User: How can a nanobody cover a partly oily protein surface while satisfying the charged side chains and backbone groups around it? The target is a bacterial DUF4248 domain-containing protein.

Target: MENSLNQNKVWGWGELALMYFPNISQKSATMQLLKWIRVSDELVGQLEKSGWHPGKKYLTPRQKDYIVGHLGEP

Starting nanobody: EVQLVESGGGLVQPGGSLRLSCAASGGTIDGNIVGWFRQAPGKEREFVAAIVSSTGNTAYADSVKGRFTISADNSKNTAYLQMNSLKPEDTAVYYCAKSSPSSKIDWGQGTLVTVSS

Expert: It needs nonpolar shapes that fit and hydrogen bonds that replace displaced water. Here, target helices present W36, V39 and L71, bordered by K35, R38, D41 and loops. All structures and outcomes here are computed predictions, not measurements. Numbering is sequential along each chain, not an antibody scheme.

User: Trial 1 makes the binder mutation S100->N in CDR3, where serine's backbone hydrogen-bonds to target L71. Predicted gain, loss or no real change in binding?

Expert: No real change, so the start stays. Asparagine keeps that bond, probably because it needs only backbone atoms.

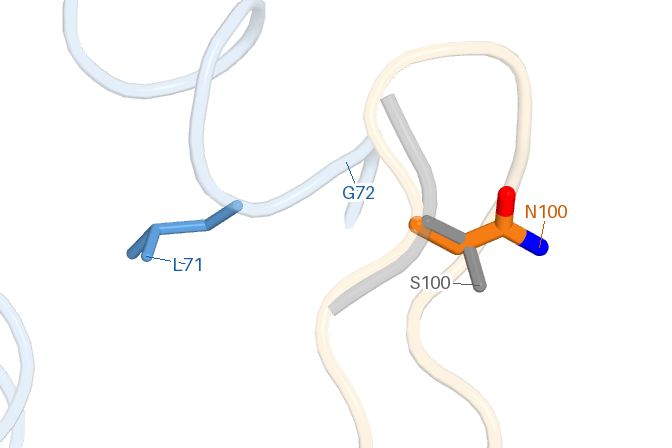
S100->N near target L71 and G72, with the old side chain gray, the new orange and target residues blue. Only one of the repeated predictions is pictured each time, with dashes for its possible hydrogen bonds; only those that persist from model to model count as bonds in the text.

User: Trial 2 combines I33->Y, A59->I and K104->H, one per CDR. I33 contacts target W36 and V39, A59 grazes K35 and V39, and K104 grazes E73 and P74. True or false: predicted binding changes very little.

Expert: False; it improves, making this the best design so far. Y33 additionally reaches target H70, L71 and S40, hydrogen-bonding to S40. I59 lies against K35, R38 and V39, while H104 stays peripheral and CDR3's backbone bonds rearrange. Fuller coverage probably helps, though no mutation is isolated.

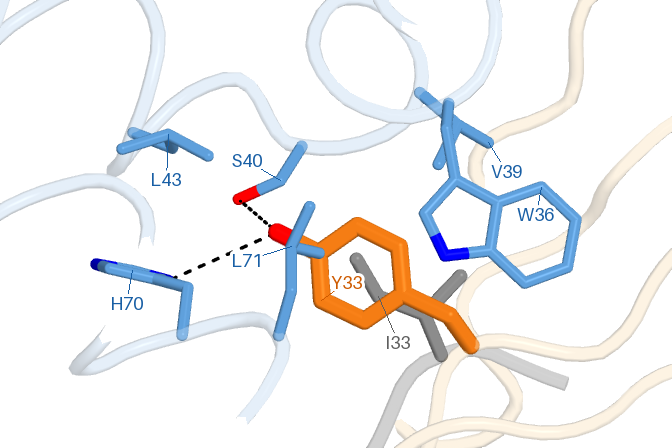
I33->Y near target W36, V39, S40, H70 and L71.

User: Trial 3 tries A50->I, N57->F and T58->L in CDR2. A50 contacts target W36 and V39, N57 hydrogen-bonds to D41, and T58 skims V39. Might binding be expected to weaken?

Expert: Yes, greatly, and no reliable complex emerges. Phenylalanine cannot replace asparagine's hydrogen bond, and isoleucine may crowd alanine's space.

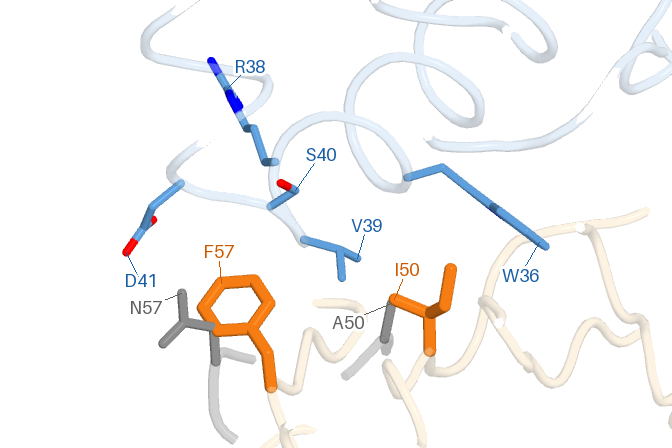
N57->F and A50->I near target W36, V39 and D41.

User: Trial 4 introduces A97->W, S103->F and I105->Y in CDR3. A97 brushes target W36, S103 brushes L71 through E73, and I105 contacts Y20 and F21. Should this bind worse than the best design so far?

Expert: Yes, far worse by prediction, with no dependable placement. The added rings may simply not fit.

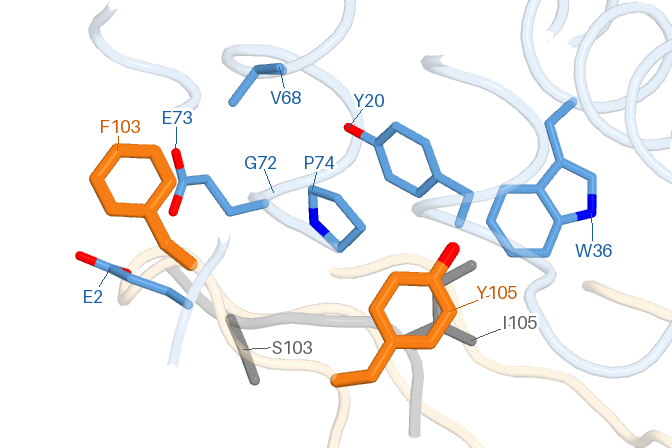
I105->Y and S103->F near target Y20, W36 and E73.

User: Trial 5 is S99->A in CDR3. Serine contacts target W36 and L71, hydrogen-bonding to W36. Is predicted binding tighter or looser?

Expert: Neither, so it is not adopted. Alanine touches both residues without the hydrogen bond, suggesting the hydroxyl is dispensable.

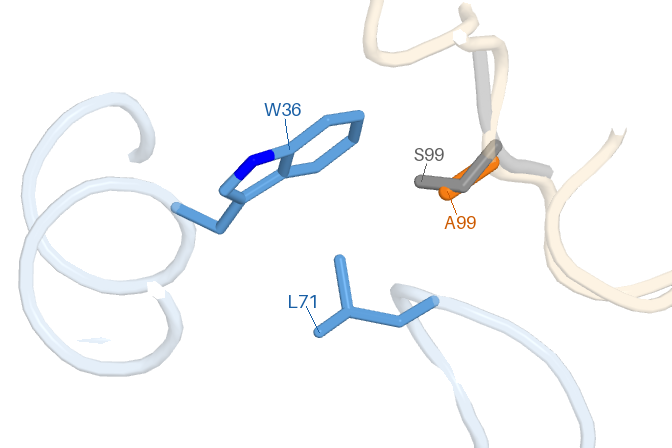
S99->A near target W36 and L71.

User: Trial 6 makes N57->T, S100->I and P101->A. N57 bonds to target D41, S100's backbone bonds to G72, and P101 rests against G69 and H70. Where does it stand in predicted binding?

Expert: Far behind, with its position uncertain. Threonine may fall short of D41, and removing proline may loosen CDR3.

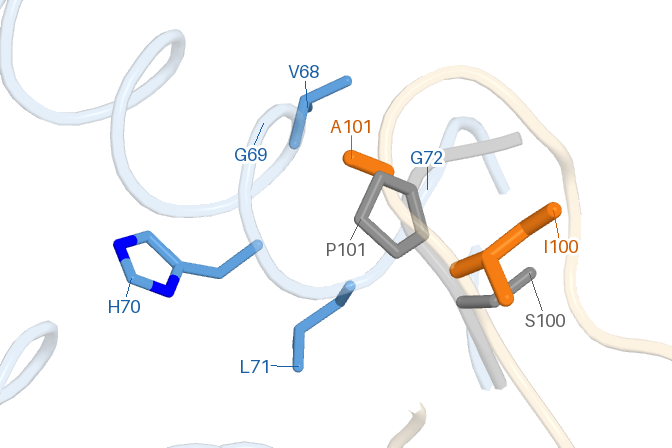
P101->A and S100->I near target G69, H70 and G72.

User: Trial 7 makes N57->W alone, replacing the hydrogen-bond partner of target D41. Predicted gain, loss or no real change?

Expert: A large loss, without a credible binding arrangement. This mutation suffices, suggesting the spot beside D41 suits a compact polar group over a bulky ring.

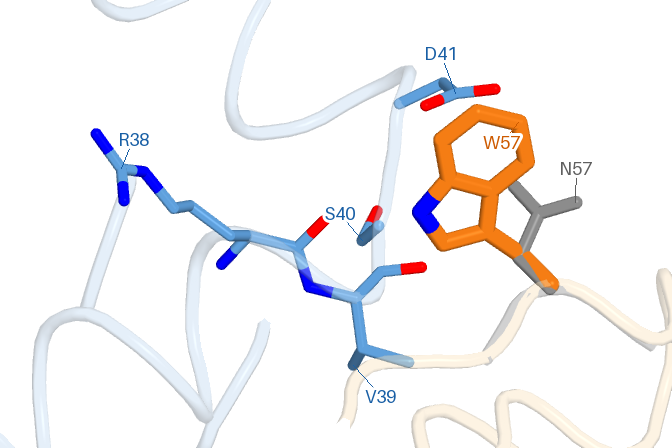
N57->W near target V39 and D41, overlaid on the earlier design's pose.

User: Trial 8 combines V34->M, V52->L and S99->A. V34 in CDR1 grazes target W36, V52 in CDR2 contacts V39 and S40, and S99 contacts W36 and L71. True or false: predicted binding hardly changes.

Expert: False; it improves, and all three mutations carry forward. L52 and A99 touch the same target residues, M34 makes no consistent contact, and binder N57 now bonds to V39's backbone. Since S99->A alone was neutral, leucine's fit or an indirect effect of methionine may contribute.

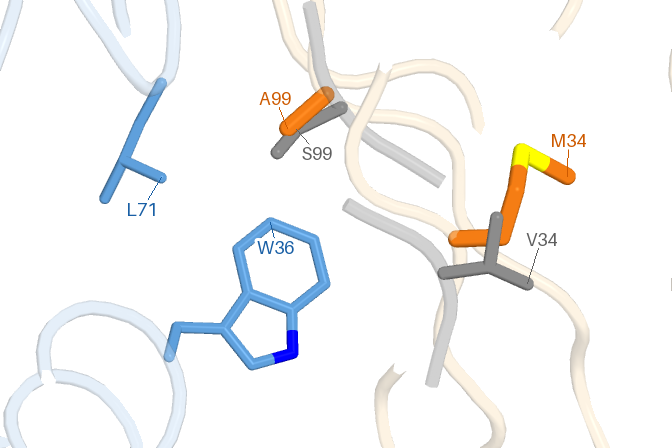
S99->A and V34->M near target W36 and L71.

User: Trial 9 tries Y33->W, L52->I and N57->S. All three old residues contact target V39; Y33 also covers W36, S40, H70 and L71, and L52 meets S40. Might poorer binding be expected?

Expert: Yes, much poorer, and the complex is unresolved. Reshaping several neighbors of V39 together may spoil a close fit.

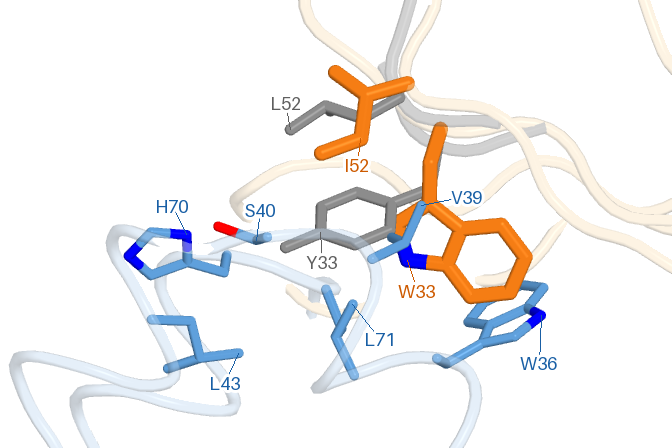
Y33->W and L52->I near target W36, V39 and S40, overlaid on the earlier pose.

User: Trial 10 is I59->L, where isoleucine contacts target K35, R38 and V39. Should it bind worse than the best design so far?

Expert: Yes, it is predicted worse. Leucine loses R38, and binder L52 loses V39. These side chains are isomers, so branching position probably matters.

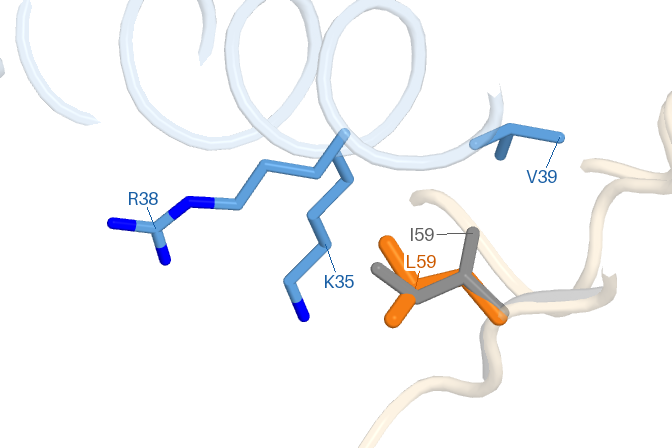
I59->L near target K35, R38 and V39.

User: Trial 11 makes I105->T, where isoleucine leans against target Y20. Is predicted binding tighter or looser?

Expert: Tighter, giving a new best design so far. Threonine only grazes Y20 and E73, and binder P101 regains G69, while some contacts elsewhere disappear. A smaller, more polar residue may suit this edge, but the contacts do not clearly explain the gain.

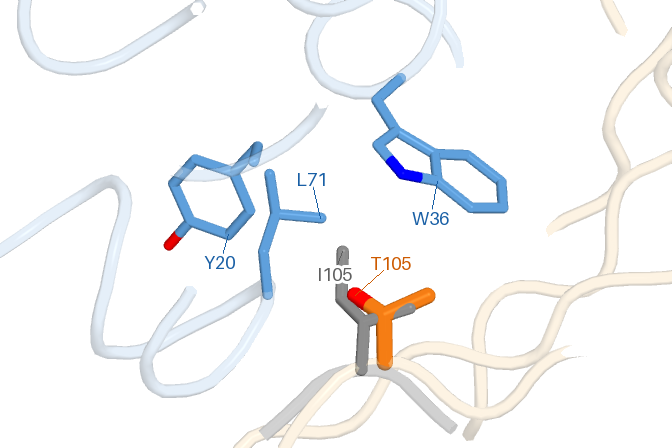
I105->T near target Y20, W36 and L71.

User: Trial 12 combines Y33->R, M34->L and A99->M. Y33 spans target W36, V39, S40, H70 and L71, M34 now brushes W36, and A99 contacts W36 and L71. Where does its predicted binding stand?

Expert: Far behind, with no trustworthy placement. Methionine may overfill alanine's niche, while arginine brings charge to an oily patch.

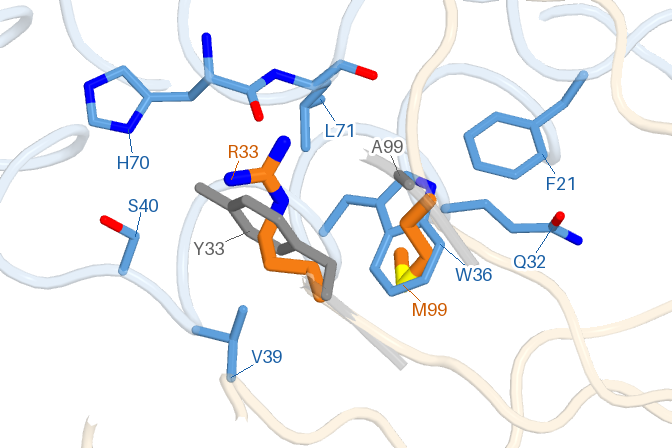
Y33->R and A99->M near target W36 and L71, overlaid on the earlier pose.

User: Trial 13 is S100->G, where serine's backbone bonds to target G72. Predicted gain, loss or no real change?

Expert: No real change, so serine stays. Glycine bonds to both L71 and G72, again suggesting that backbone does the work here.

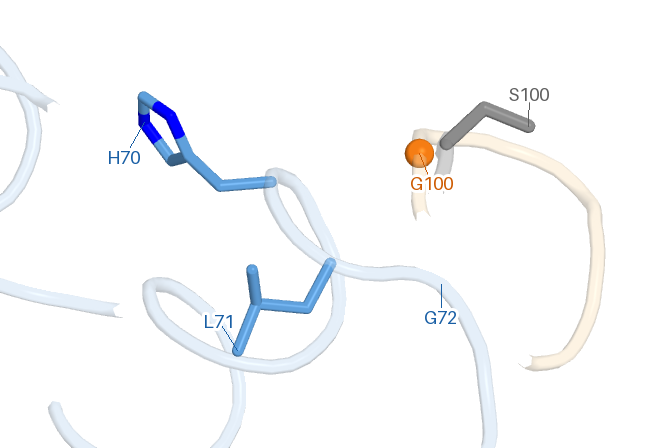
S100->G near target L71 and G72.

User: Trial 14 makes I51->L, S103->G and T105->S. I51 skims target V39, S103 skims L71 through E73, and T105 skims Y20 and E73. True or false: predicted binding changes very little.

Expert: False; it deteriorates. The replacements remain marginal contacts, but binder I59 loses target K35 and A99 loses W36. Extra CDR3 flexibility might disturb packing elsewhere.

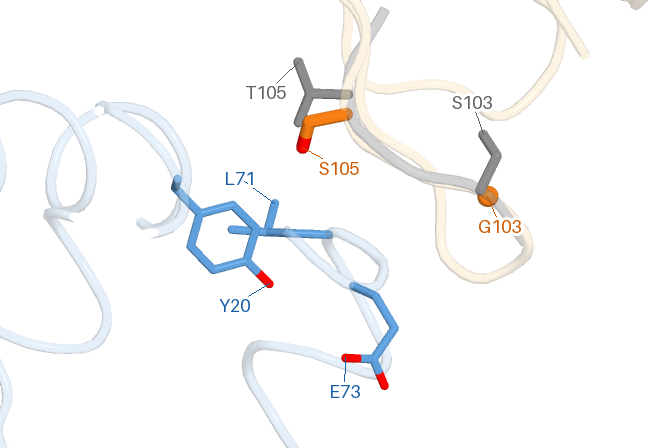
S103->G and T105->S near target Y20, L71 and E73.

User: Trial 15 tries A99->T, S100->N and S103->L. A99 contacts target W36 and L71, S100 bonds to G72's backbone, and S103 grazes L71 through E73. Might binding be expected to suffer?

Expert: Yes, severely, leaving no convincing complex. S100->N was tolerated earlier, so added bulk at 99 or 103 is the likelier cause.

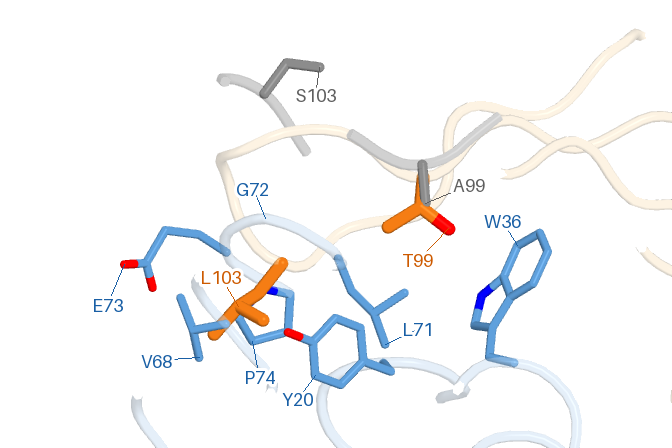
S103->L and A99->T near target W36, L71 and E73, overlaid on the earlier pose.

User: Trial 16 combines Y33->I, G35->E and I59->F. Y33 covers the target patch around W36 and L71, binder G35 brushes W36, and I59 contacts K35, R38 and V39. Should this bind worse?

Expert: Yes, far worse in prediction, with no clear docking. Isoleucine lacks tyrosine's reach, and glutamate may bury a charge beside W36.

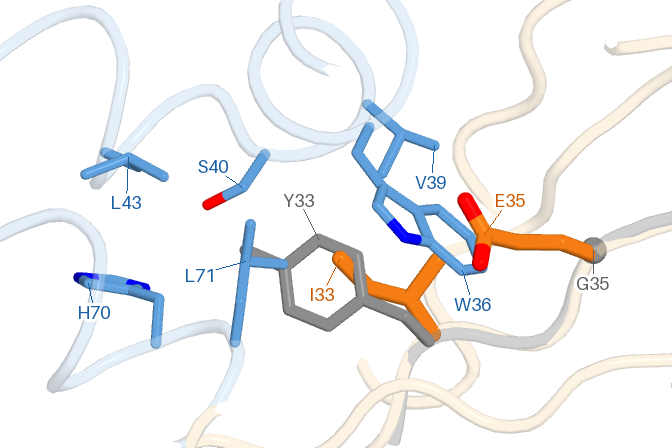
Y33->I and G35->E near target W36, V39 and L71, overlaid on the earlier pose.

User: Trial 17 makes G35->T, A99->I and P101->L. G35 grazes target W36, A99 contacts W36 and L71, and P101 meets G69 and H70. Is predicted binding tighter or looser?

Expert: Much looser, and the placement is unreliable. Branched side chains may crowd W36, though losing proline could also matter.

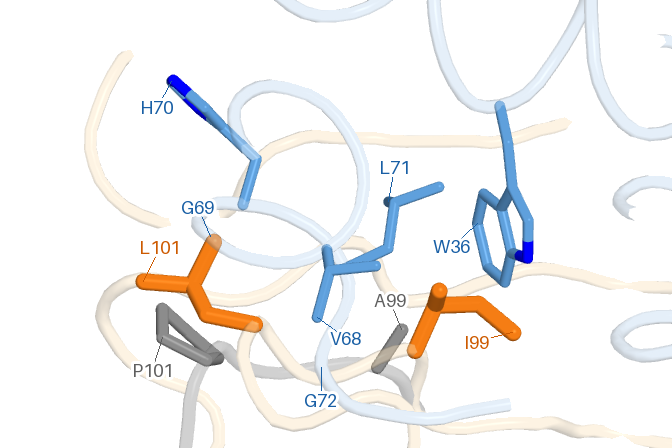
P101->L and A99->I near target W36, G69 and H70, overlaid on the earlier pose.

User: Trial 18 tries Y33->R, L52->K and S102->G. Y33 contacts target W36, V39, S40, H70 and L71, L52 contacts V39 and S40, and S102 has no steady partner. Where does predicted binding stand?

Expert: Behind the best design so far. R33 bonds to W36's backbone but loses S40 and H70, K52 keeps only V39, and G102 grazes G72. Flexible, charged chains probably cover this patch less well.

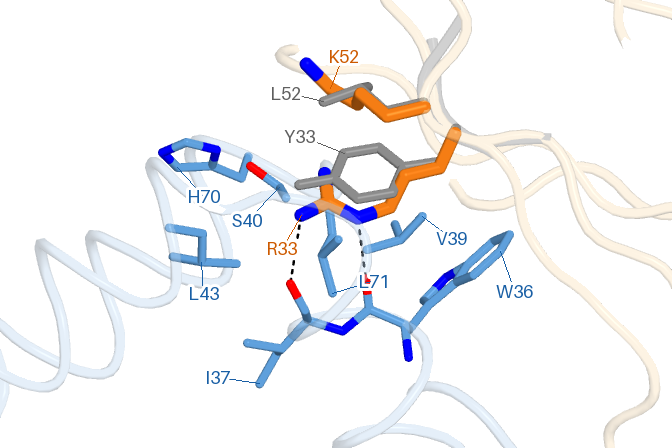
Y33->R and L52->K near target W36, V39 and S40.

User: Trial 19 combines L52->T, N57->Q and T105->I. L52 contacts target V39 and S40, N57 touches V39 and bonds to D41, and T105 grazes Y20 and E73. Predicted gain, loss or no real change?

Expert: A large loss. T52 trades packing for a bond to V39's backbone, Q57 touches D41 without hydrogen-bonding, and I105 contacts Y20 and W36. Weaker CDR2 fit and undoing the favorable threonine at 105 plausibly both contribute.

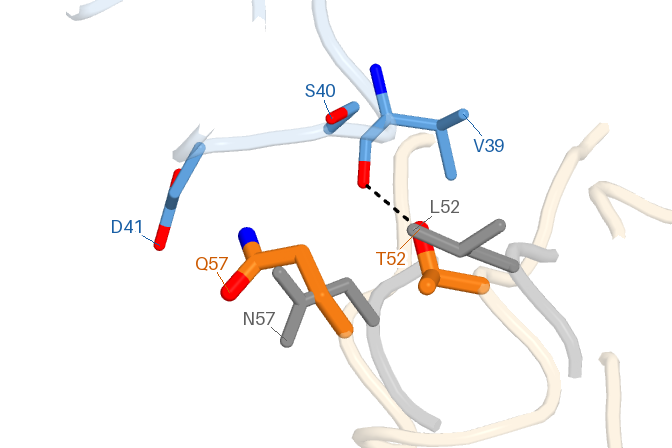
N57->Q and L52->T near target V39, S40 and D41.

User: Which design is best overall, and what does this target want?

Expert: The trial 11 design, predicted to bind far better than the start, with a confidently modelled interface. It carries I33->Y, V34->M, V52->L, A59->I, S99->A, K104->H and I105->T.

Final nanobody: EVQLVESGGGLVQPGGSLRLSCAASGGTIDGNYMGWFRQAPGKEREFVAAILSSTGNTIYADSVKGRFTISADNSKNTAYLQMNSLKPEDTAVYYCAKASPSSHTDWGQGTLVTVSS

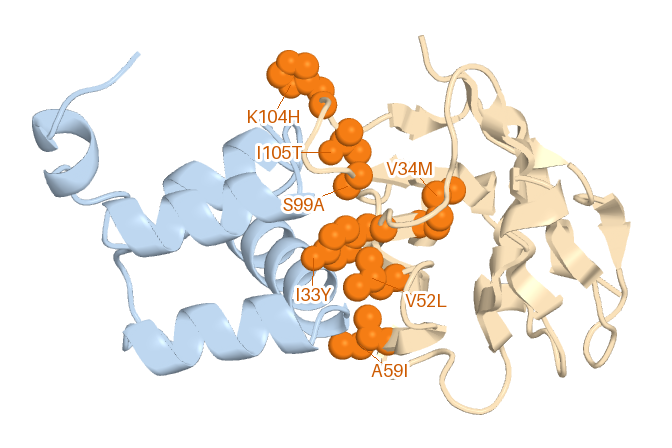
The final complex, with target pale blue, binder pale orange and side chains differing from the start as orange spheres.

The predictions favor close nonpolar coverage of target W36, V39 and L71: tyrosine at binder position 33, leucine at 52, isoleucine at 59, and small residues at 35, 50, 97 and 99. Several of these preferences rest on combined mutations. At the edges, they favor asparagine at 57 beside target D41, threonine at 105, and a CDR3 with P101 against G69 and H70 and backbone bonds near G72.

The binder's framework, never mutated, also contributes: F37 and W107 meet target F21, F47 meets K35, E44 hydrogen-bonds to S25 and S28, and R45's backbone bonds to Q32. The predictions argue against bulky rings at 57, leucine at 59 and, less certainly, enlarging the small residues around W36 or putting charge on the oily patch.